Trp79 sits in a loop of the target, the periplasmic divalent cation tolerance protein from Actinomycetes. The site around its large aromatic ring includes strand residues Phe43 and His45 and helix residues Glu75 and His76. The binder is an 87-residue minibinder.

Target sequence: MTEVLTVSTATPTREAGLRLAESAIAAGLAAGGQVAGPVASAFWHNGEFGQGEEWVVSFKTTAARYSALEAHLIEHHEWNNPEVTAVPLARASASYVEWVERMTTEKVPHDG

Starting binder sequence: SFLSEEQKEEMRIRAGLTPEESRARRQEMKDRKLEEDLAEIYEDIKKVKDEEIREEFFAEHEKIKNSNDLNPQSGAFMLRNLVKKYQ

Backbone model:
């Protein structure tokens, strides 16, 4: 049975989130992506507490594609060490799982 | 996937970059974006009227610019948002 994951990252702007989602989907690494926000963000950096607004970017992909998606997100994110986390879907409709798997199958190039 | 690793590498070469070159180019883009963001933040700090706060922000800006942090973008993000509160 194909394991589907929700994969999450966050970006400092909505536009950056959309670009990241578009690139991951175009590369066949995720079936879909959502950009939600703005959300309030708070965290420590180098001993200083910070706050701001950011956008959550959420993807659906398979466990088989996760490592490639993670690498893509880290490489294409504006930050050097962005959040990239995943949780498995405990349940999903069969047709949705099938769609996710179909959309994340590695594409075969036809020419250079 | 029916593509061998050799076929995938050939695609990257035909695109003009090895995996290592592609990662280096992406890192340069991140560094350039950070430089642009810090320049914008610097201009925004100039507009802060309270001299003590303005000087504190300039000190933080210099710290981020010279940082060896793994993720200096996080520092720039925090400073930008803090500066907005004083405009």
């Amino acid at each position: 049975m194909t394991e589907v994951l929700t994969v999450s990252t966050a970006t400092p702007t909505r536009e950056a989130g959309l670009r990241l989602a578009e690139s991951a989907i175009a590369a066949g690494l995720a079936a879909g992506g959502q950009v939600a926000g703005p959300v309030a963000s708070a965290f420590w950096h180098n001993g200083e507490f910070g706050q701001g607004e950011e956008w959550v970017v959420s993807f659906k992909t398979t466990a088989a594609r996760y490592s490639a998606l993670e690498a893509h997100l880290i490489e294409h994110h504006e930050w050097n060490n962005p959040e990239v986390t995943a949780v498995p879907l405990a349940r999903a409709s069969a047709s949705y799982v099938e769609w996710v798997e179909r959309m994340t199958t590695e594409k075969v190039p036809h020419d250079g | 996937s029916f593509l061998s690793e050799e076929q995938k590498e050939e695609m990257r070469i035909r695109a003009g970059l090895t995996p290592e070159e592609s990662r280096a180019r992406r890192q340069e883009m991140k560094d350039r974006k950070l430089e642009e963001d810090l320049a914008e933040i610097y201009e925004d700090i100039k507009k802060v009227k309270d001299e003590e706060i303005r000087e504190e922000f300039f000190a933080e800006h210099e710290k981020i610019k010279n940082s060896n942090d793994l993720n200096p973008q996080s520092g720039a993000f925090m400073l930008r948002n803090l500066v907005k509160k004083y405009q």

All structures and binding changes described here are computational predictions rather than experimental observations. Each variant is built from and compared with the working design, the best one so far, and its swaps carry forward only if it scores higher.

## Variant 1

What happens with Lys33Gly in the binder's helix 2 and Asn71Asp in its loop before helix 4?

Prediction: The variant scores below the starting design. Beforehand, Lys33 rests against target Glu78, while Asn71 lies against target Trp79 and hydrogen-bonds to the backbone of target Asn80 and Asn81. The variant cannot be placed reliably on the target. Glycine may loosen the helix, or aspartate may lack a needed hydrogen-bond donor.

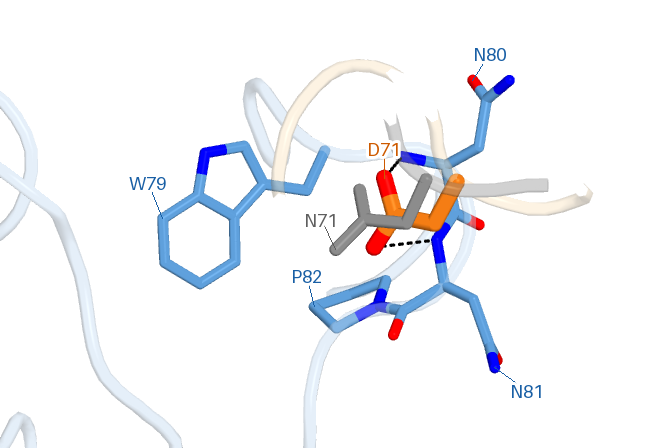
Asn71Asp beside target Trp79, Asn80 and Asn81, with the old side chain gray, the new one orange and target residues blue. Each close-up shows one of several predicted models, with close polar atoms joined by dashes; the text counts only contacts that most of the models share.

## Variant 2

How does the binder fare with Arg26His in helix 2 and Gly75Ser in helix 4?

Prediction: It is predicted to bind more tightly and becomes the working design. His26 keeps arginine's packing against target Glu75 and His76 but hydrogen-bonds to Glu75 instead of His76. Ser75, like glycine, only grazes target His45. The binder also shifts, letting its Glu60 hydrogen-bond to target His45 and Asn46. Neither swap can be credited alone.

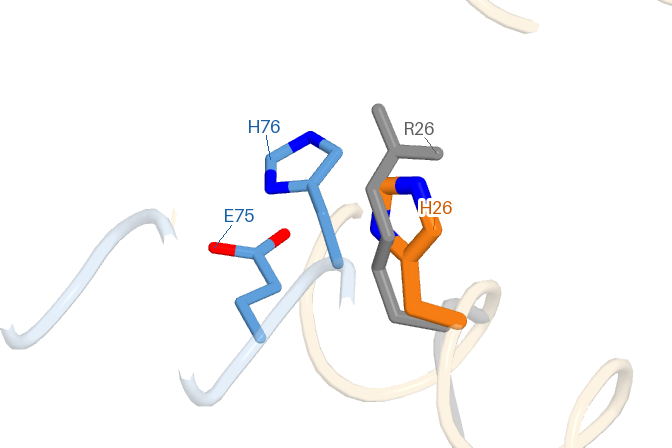
Arg26His beside target Glu75 and His76.

## Variant 3

What follows from Asn71Leu in the binder's loop and Met78Tyr in helix 4?

Prediction: Binding is predicted to be far weaker. In the working design, Asn71 hydrogen-bonds to the backbone of target Asn80, and Met78 lies across target Phe43 and His45. No dependable arrangement emerges after the swaps. Leucine's side chain cannot hydrogen-bond, and a rigid tyrosine ring may fit poorly where flexible methionine sits.

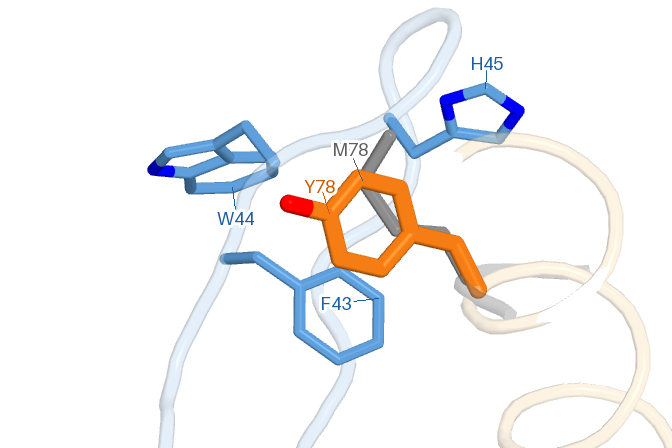
Met78Tyr with target Phe43, Trp44 and His45.

## Variant 4

Where does the binder rank with Gln27Asp in helix 2 and Asn71Ser in the loop?

Prediction: It scores below the working design. The shorter Asp27 loses glutamine's hydrogen bond to target Asn80. Ser71 keeps a bond to that residue's backbone but rests against target Asn81 instead of Trp79 and Asn80. Reduced reach at either position could explain the drop.

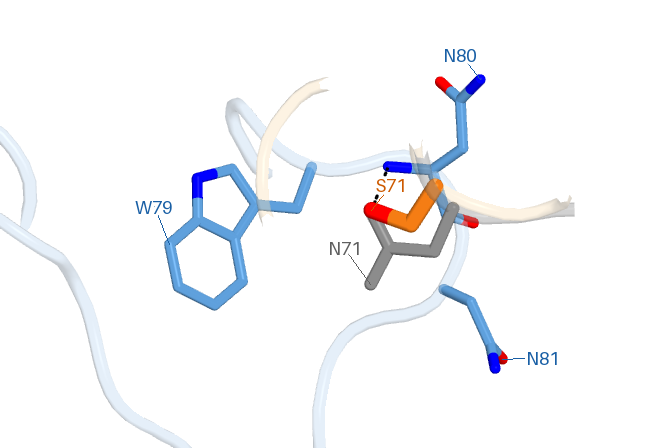
Asn71Ser near target Trp79, Asn80 and Asn81.

## Variant 5

What is the effect of Glu60Lys in binder helix 3 with Asn81His in helix 4?

Prediction: The variant is expected to bind more weakly. Lys60 trades hydrogen bonds to target His45 and Asn46 for a salt bridge with target Glu48. His81 retains contact with target Gly52 but loses Phe43 and Gln51. The binder shifts, and its Ser74 leaves target Trp79. Lost packing along helix 4 may outweigh the new charge pair.

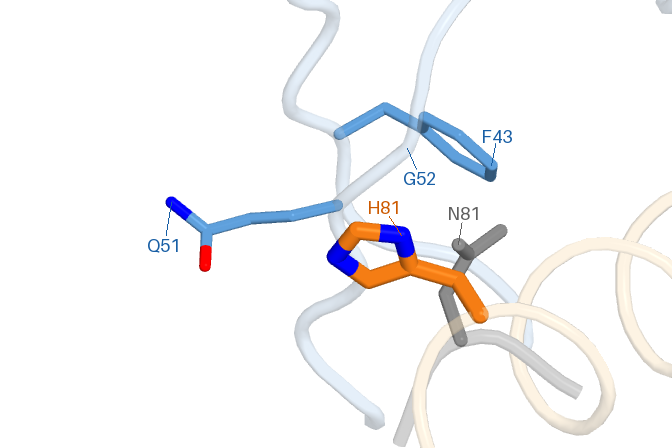
Asn81His with target Phe43, Gln51 and Gly52.

## Variant 6

What do Ser22Val in binder helix 2 and Leu70Ala in the loop do together?

Prediction: The variant scores far below the working design. Ser22 hydrogen-bonds to target Glu75, which valine's side chain cannot do, while Leu70 only brushes target Asn80 and Asn81. The new complex is too uncertain to interpret, and these modest contacts do not fully explain so large a loss.

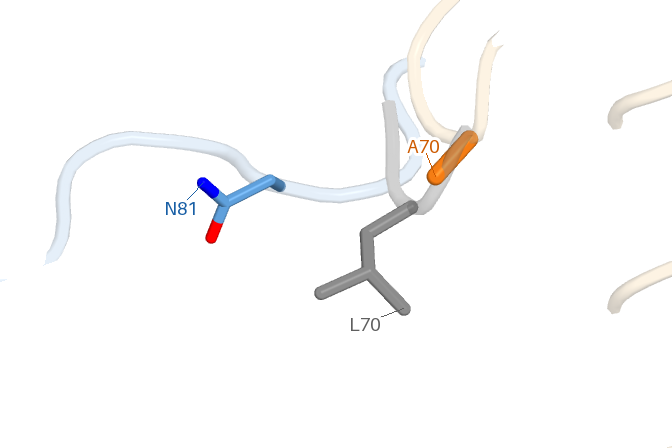
Leu70Ala beside target Asn81.

## Variant 7

How does Gln73Asn alone, in binder helix 4, compare?

Prediction: It is predicted to bind far more weakly. Gln73 lies against target Trp79 and hydrogen-bonds to the backbone of target Asn80. With asparagine, the binder has no trustworthy placement. The amide survives but the side chain is one carbon shorter, suggesting that reach matters here.

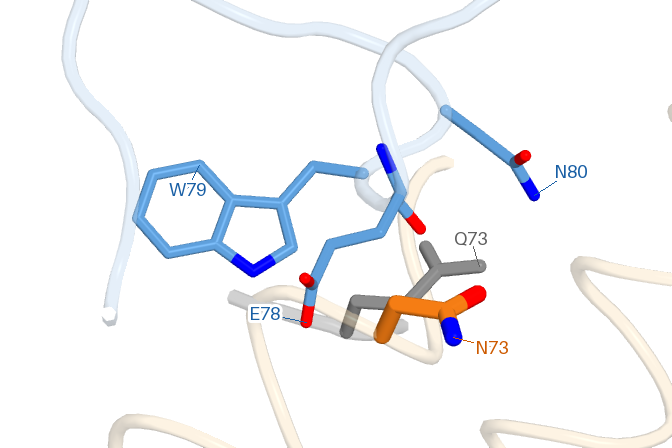
Gln73Asn with target Glu78, Trp79 and Asn80.

## Variant 8

What comes of Ser74Ala and Ser75Gly, neighbors in binder helix 4?

Prediction: The variant scores above the working design and replaces it. Ser74 touches target Trp79, whereas Ala74 nestles against Phe43, His45 and Trp79. The restored Gly75 still only skims target His45. Binder Lys63 also regains a salt bridge with target Glu48. A methyl group plausibly suits these aromatic surroundings better than a hydroxyl, though the two swaps are not tested separately.

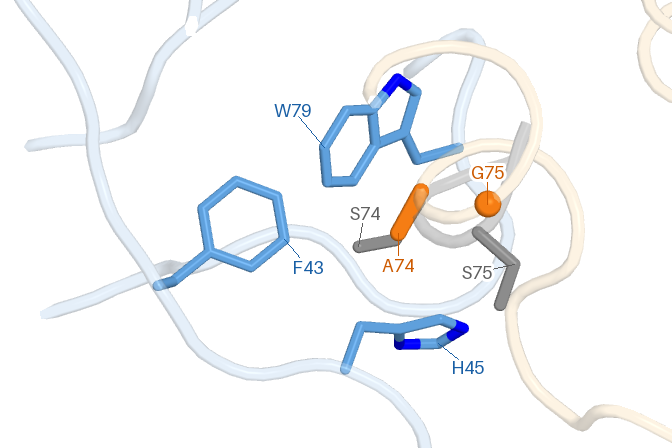
Ser74Ala and Ser75Gly near target Phe43, His45 and Trp79.

## Variant 9

What does Gln73Ile do in binder helix 4?

Prediction: Modelled binding is far weaker. In the working design, Gln73 packs against target Glu78 and Trp79 and hydrogen-bonds to the backbone of target Glu78 and Asn80. The variant yields no reliable complex. Branched, nonpolar isoleucine cannot supply those bonds, so together with the asparagine result, this suggests a need for both length and an amide.

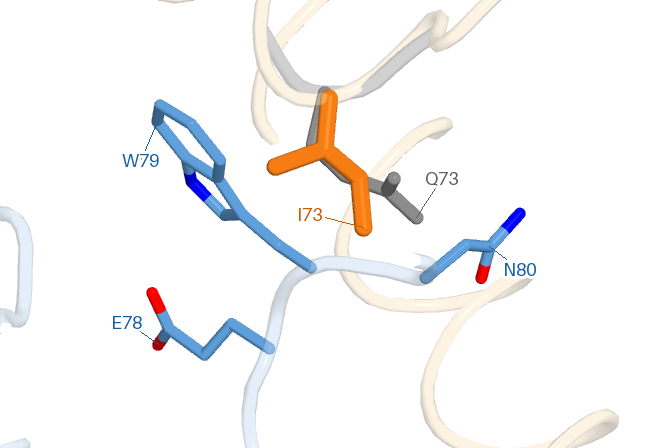
Gln73Ile, overlaid on the earlier design's pose, with target Glu78, Trp79 and Asn80.

## Variant 10

How does the binder respond to Gln7Phe in helix 1 and Asp69Phe in the loop?

Prediction: It scores far below the working design. Gln7 has no lasting contact, whereas Phe7 reaches target Glu22, Ser23 and Ala26. Phe69 touches target His45 and Asn46 but forfeits aspartate's hydrogen bonds to both. Binder Lys30 and Leu70 also lose bonds to target Trp79 and Asn80, respectively. The added packing apparently cannot repay the polar losses.

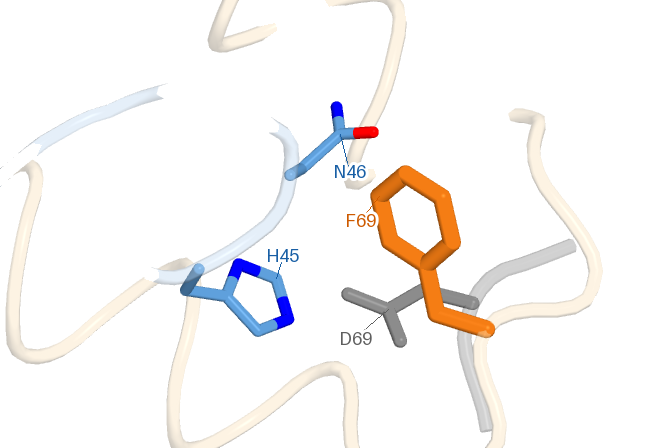
Asp69Phe beside target His45 and Asn46.

## Variant 11

What results from Arg14Asp in binder helix 1 with Glu60Lys in helix 3?

Prediction: Binding is predicted to be tighter, and both swaps carry forward. Asp14 hydrogen-bonds to target His76, where arginine has no stable partner. Lys60 replaces a like-charge encounter with target Glu48 by a salt bridge. Binder Phe2 and Leu3 also settle against target Ala26. Since Glu60Lys appears in variant 5 too, that loss may reflect Asn81His or the different working design.

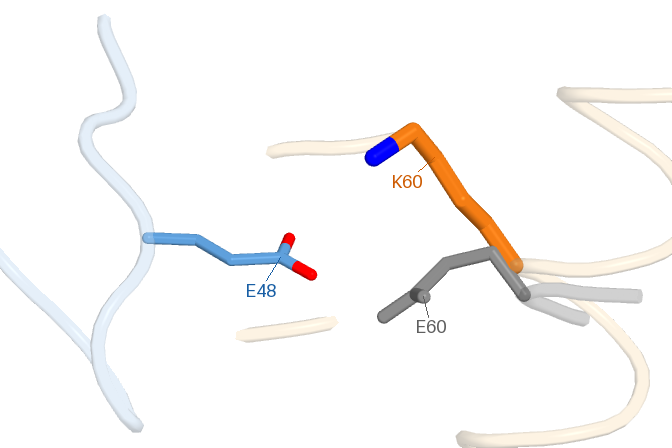
Glu60Lys beside target Glu48.

## Variant 12

Where do Ala15Gln in helix 1 and Phe77Asp in helix 4 leave the binder?

Prediction: It is expected to bind far more weakly. Position 15 makes no persistent contact either way. Phe77 spans target Pro12, Phe43, Gly52, Glu53, Glu54 and Trp79, while Asp77 offers only a hydrogen bond to Trp79. Removing the ring and placing negative charge near glutamates is the likely cause, although the swap is not isolated.

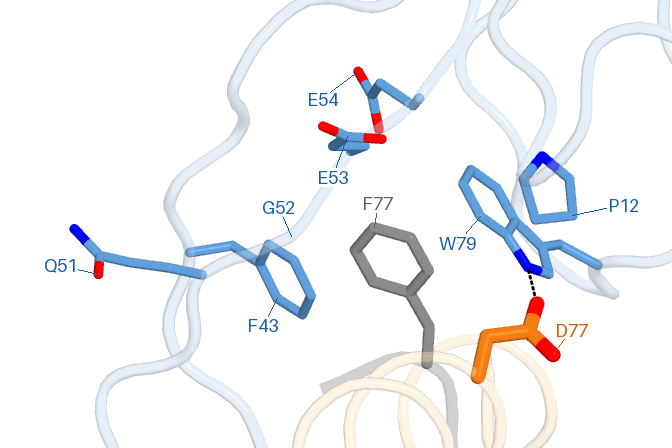
Phe77Asp among target Pro12, Phe43, Gly52, Glu53, Glu54 and Trp79.

## Variant 13

What difference does Glu10Asp make in binder helix 1?

Prediction: The variant scores above the working design and takes its place. Glu10 has no consistent target contact, and Asp10 only just reaches target His76. The swap shortens the side chain while keeping its charge, and the contacts do not explain the gain.

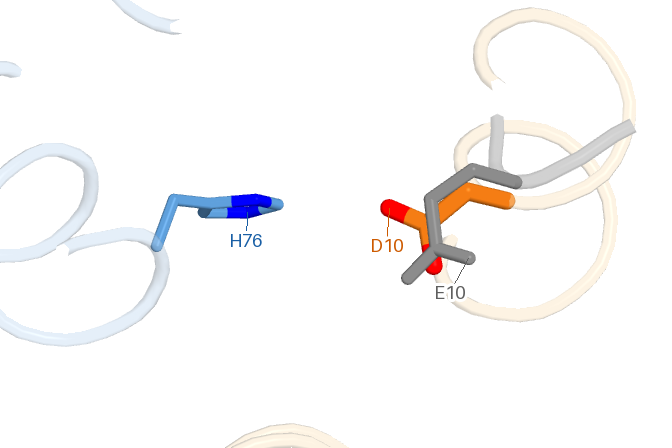
Glu10Asp near target His76.

## Variant 14

How do Gln7Glu in binder helix 1 and Ala74Leu in helix 4 fare?

Prediction: The variant is predicted to bind more weakly. Glu7 exchanges hydrogen bonds to target Glu22 and the Arg19 backbone for a salt bridge with Arg19. Leu74 touches the same target rings as alanine, while binder Ser1 and Leu3 lose target Asp111. Leucine may crowd its site, or glutamate may unsettle the binder's N-terminus.

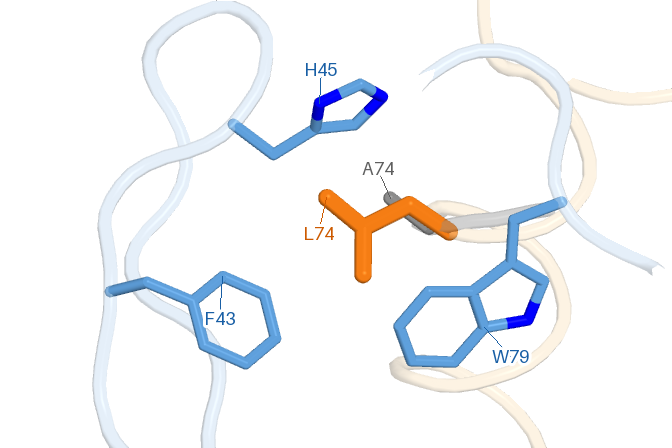
Ala74Leu with target Phe43, His45 and Trp79.

## Variant 15

What happens with Asp10Leu and Asp14Tyr, both in binder helix 1?

Prediction: The variant scores below the working design. Before the swaps, Asp10 grazes target His76 and Asp14 lies near the like-charged target Glu75. Neither replacement holds a contact, and binder Phe2 and Leu3 leave target Ala26. Removing a repulsion ought to help, so the loss may arise indirectly from the rearranged N-terminus.

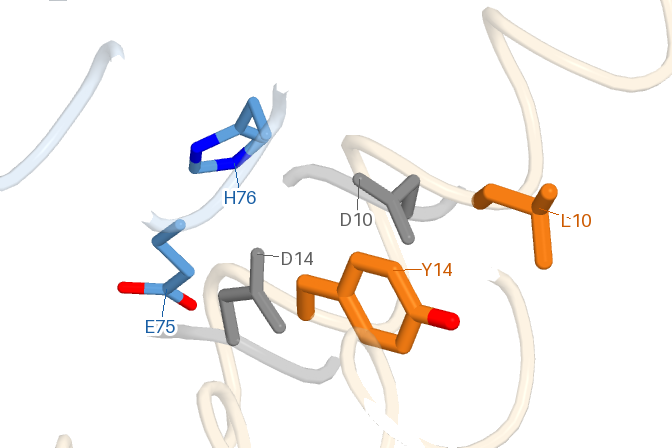
Asp14Tyr and Asp10Leu near target Glu75 and His76.

## Variant 16

What is the outcome of Phe2Pro in the binder's N-terminal loop with His26Arg in helix 2?

Prediction: Computed binding is weaker. Pro2 keeps phenylalanine's contact with target Glu22 but loses Ala26. Arg26 packs against target Glu75 and His76 as histidine does, adding a hydrogen bond to His76. Binder Leu3, Gln7 and Met11 also lose contacts. A looser N-terminus may be responsible, though variant 2 is also consistent with a preference for histidine at position 26.

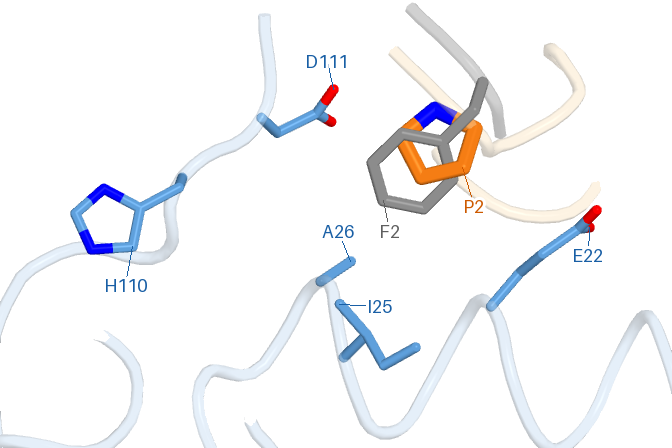
Phe2Pro with target Glu22, Ile25, Ala26 and Asp111.

## The best design and what the target favors

Variant 13 is the best overall and scores far above the start. It carries Glu10Asp, Arg14Asp, Arg26His, Glu60Lys and Ser74Ala, with position 75 back at its original glycine.

Final binder sequence: SFLSEEQKEDMRIDAGLTPEESRARHQEMKDRKLEEDLAEIYEDIKKVKDEEIREEFFAKHEKIKNSNDLNPQAGAFMLRNLVKKYQ

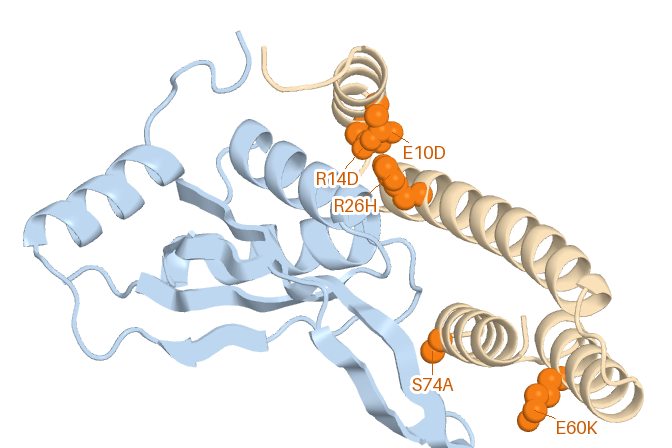
The whole final complex, with the target pale blue, the binder pale orange and side chains that differ from the start as orange spheres.

The predictions favor a binder whose helix 4 covers target Phe43, His45 and Trp79, using a large aromatic ring at position 77, a small alanine at 74 and a flexible methionine at 78. Beside this patch, they favor polar side chains of suitable length. Binder Gln73 and Asn71 bond to the target backbone around Trp79, supported by binder Gln27 and Lys30, while binder Asp69 bonds to target His45 and Asn46.

At the edges, the favored binder places Lys60 opposite target Glu48, Ser22 and His26 beside target Glu75, and Phe2 and Leu3 against target Ala26. It also has aspartates at positions 10 and 14, for less clear reasons.

The predictions most directly discourage shortening binder Gln73 or making it nonpolar. With less certainty, because those swaps come in pairs, they also discourage negative charge at binder position 77, extra bulk at 74, and replacing the hydrogen-bonding side chains of Asp69 and Asn71.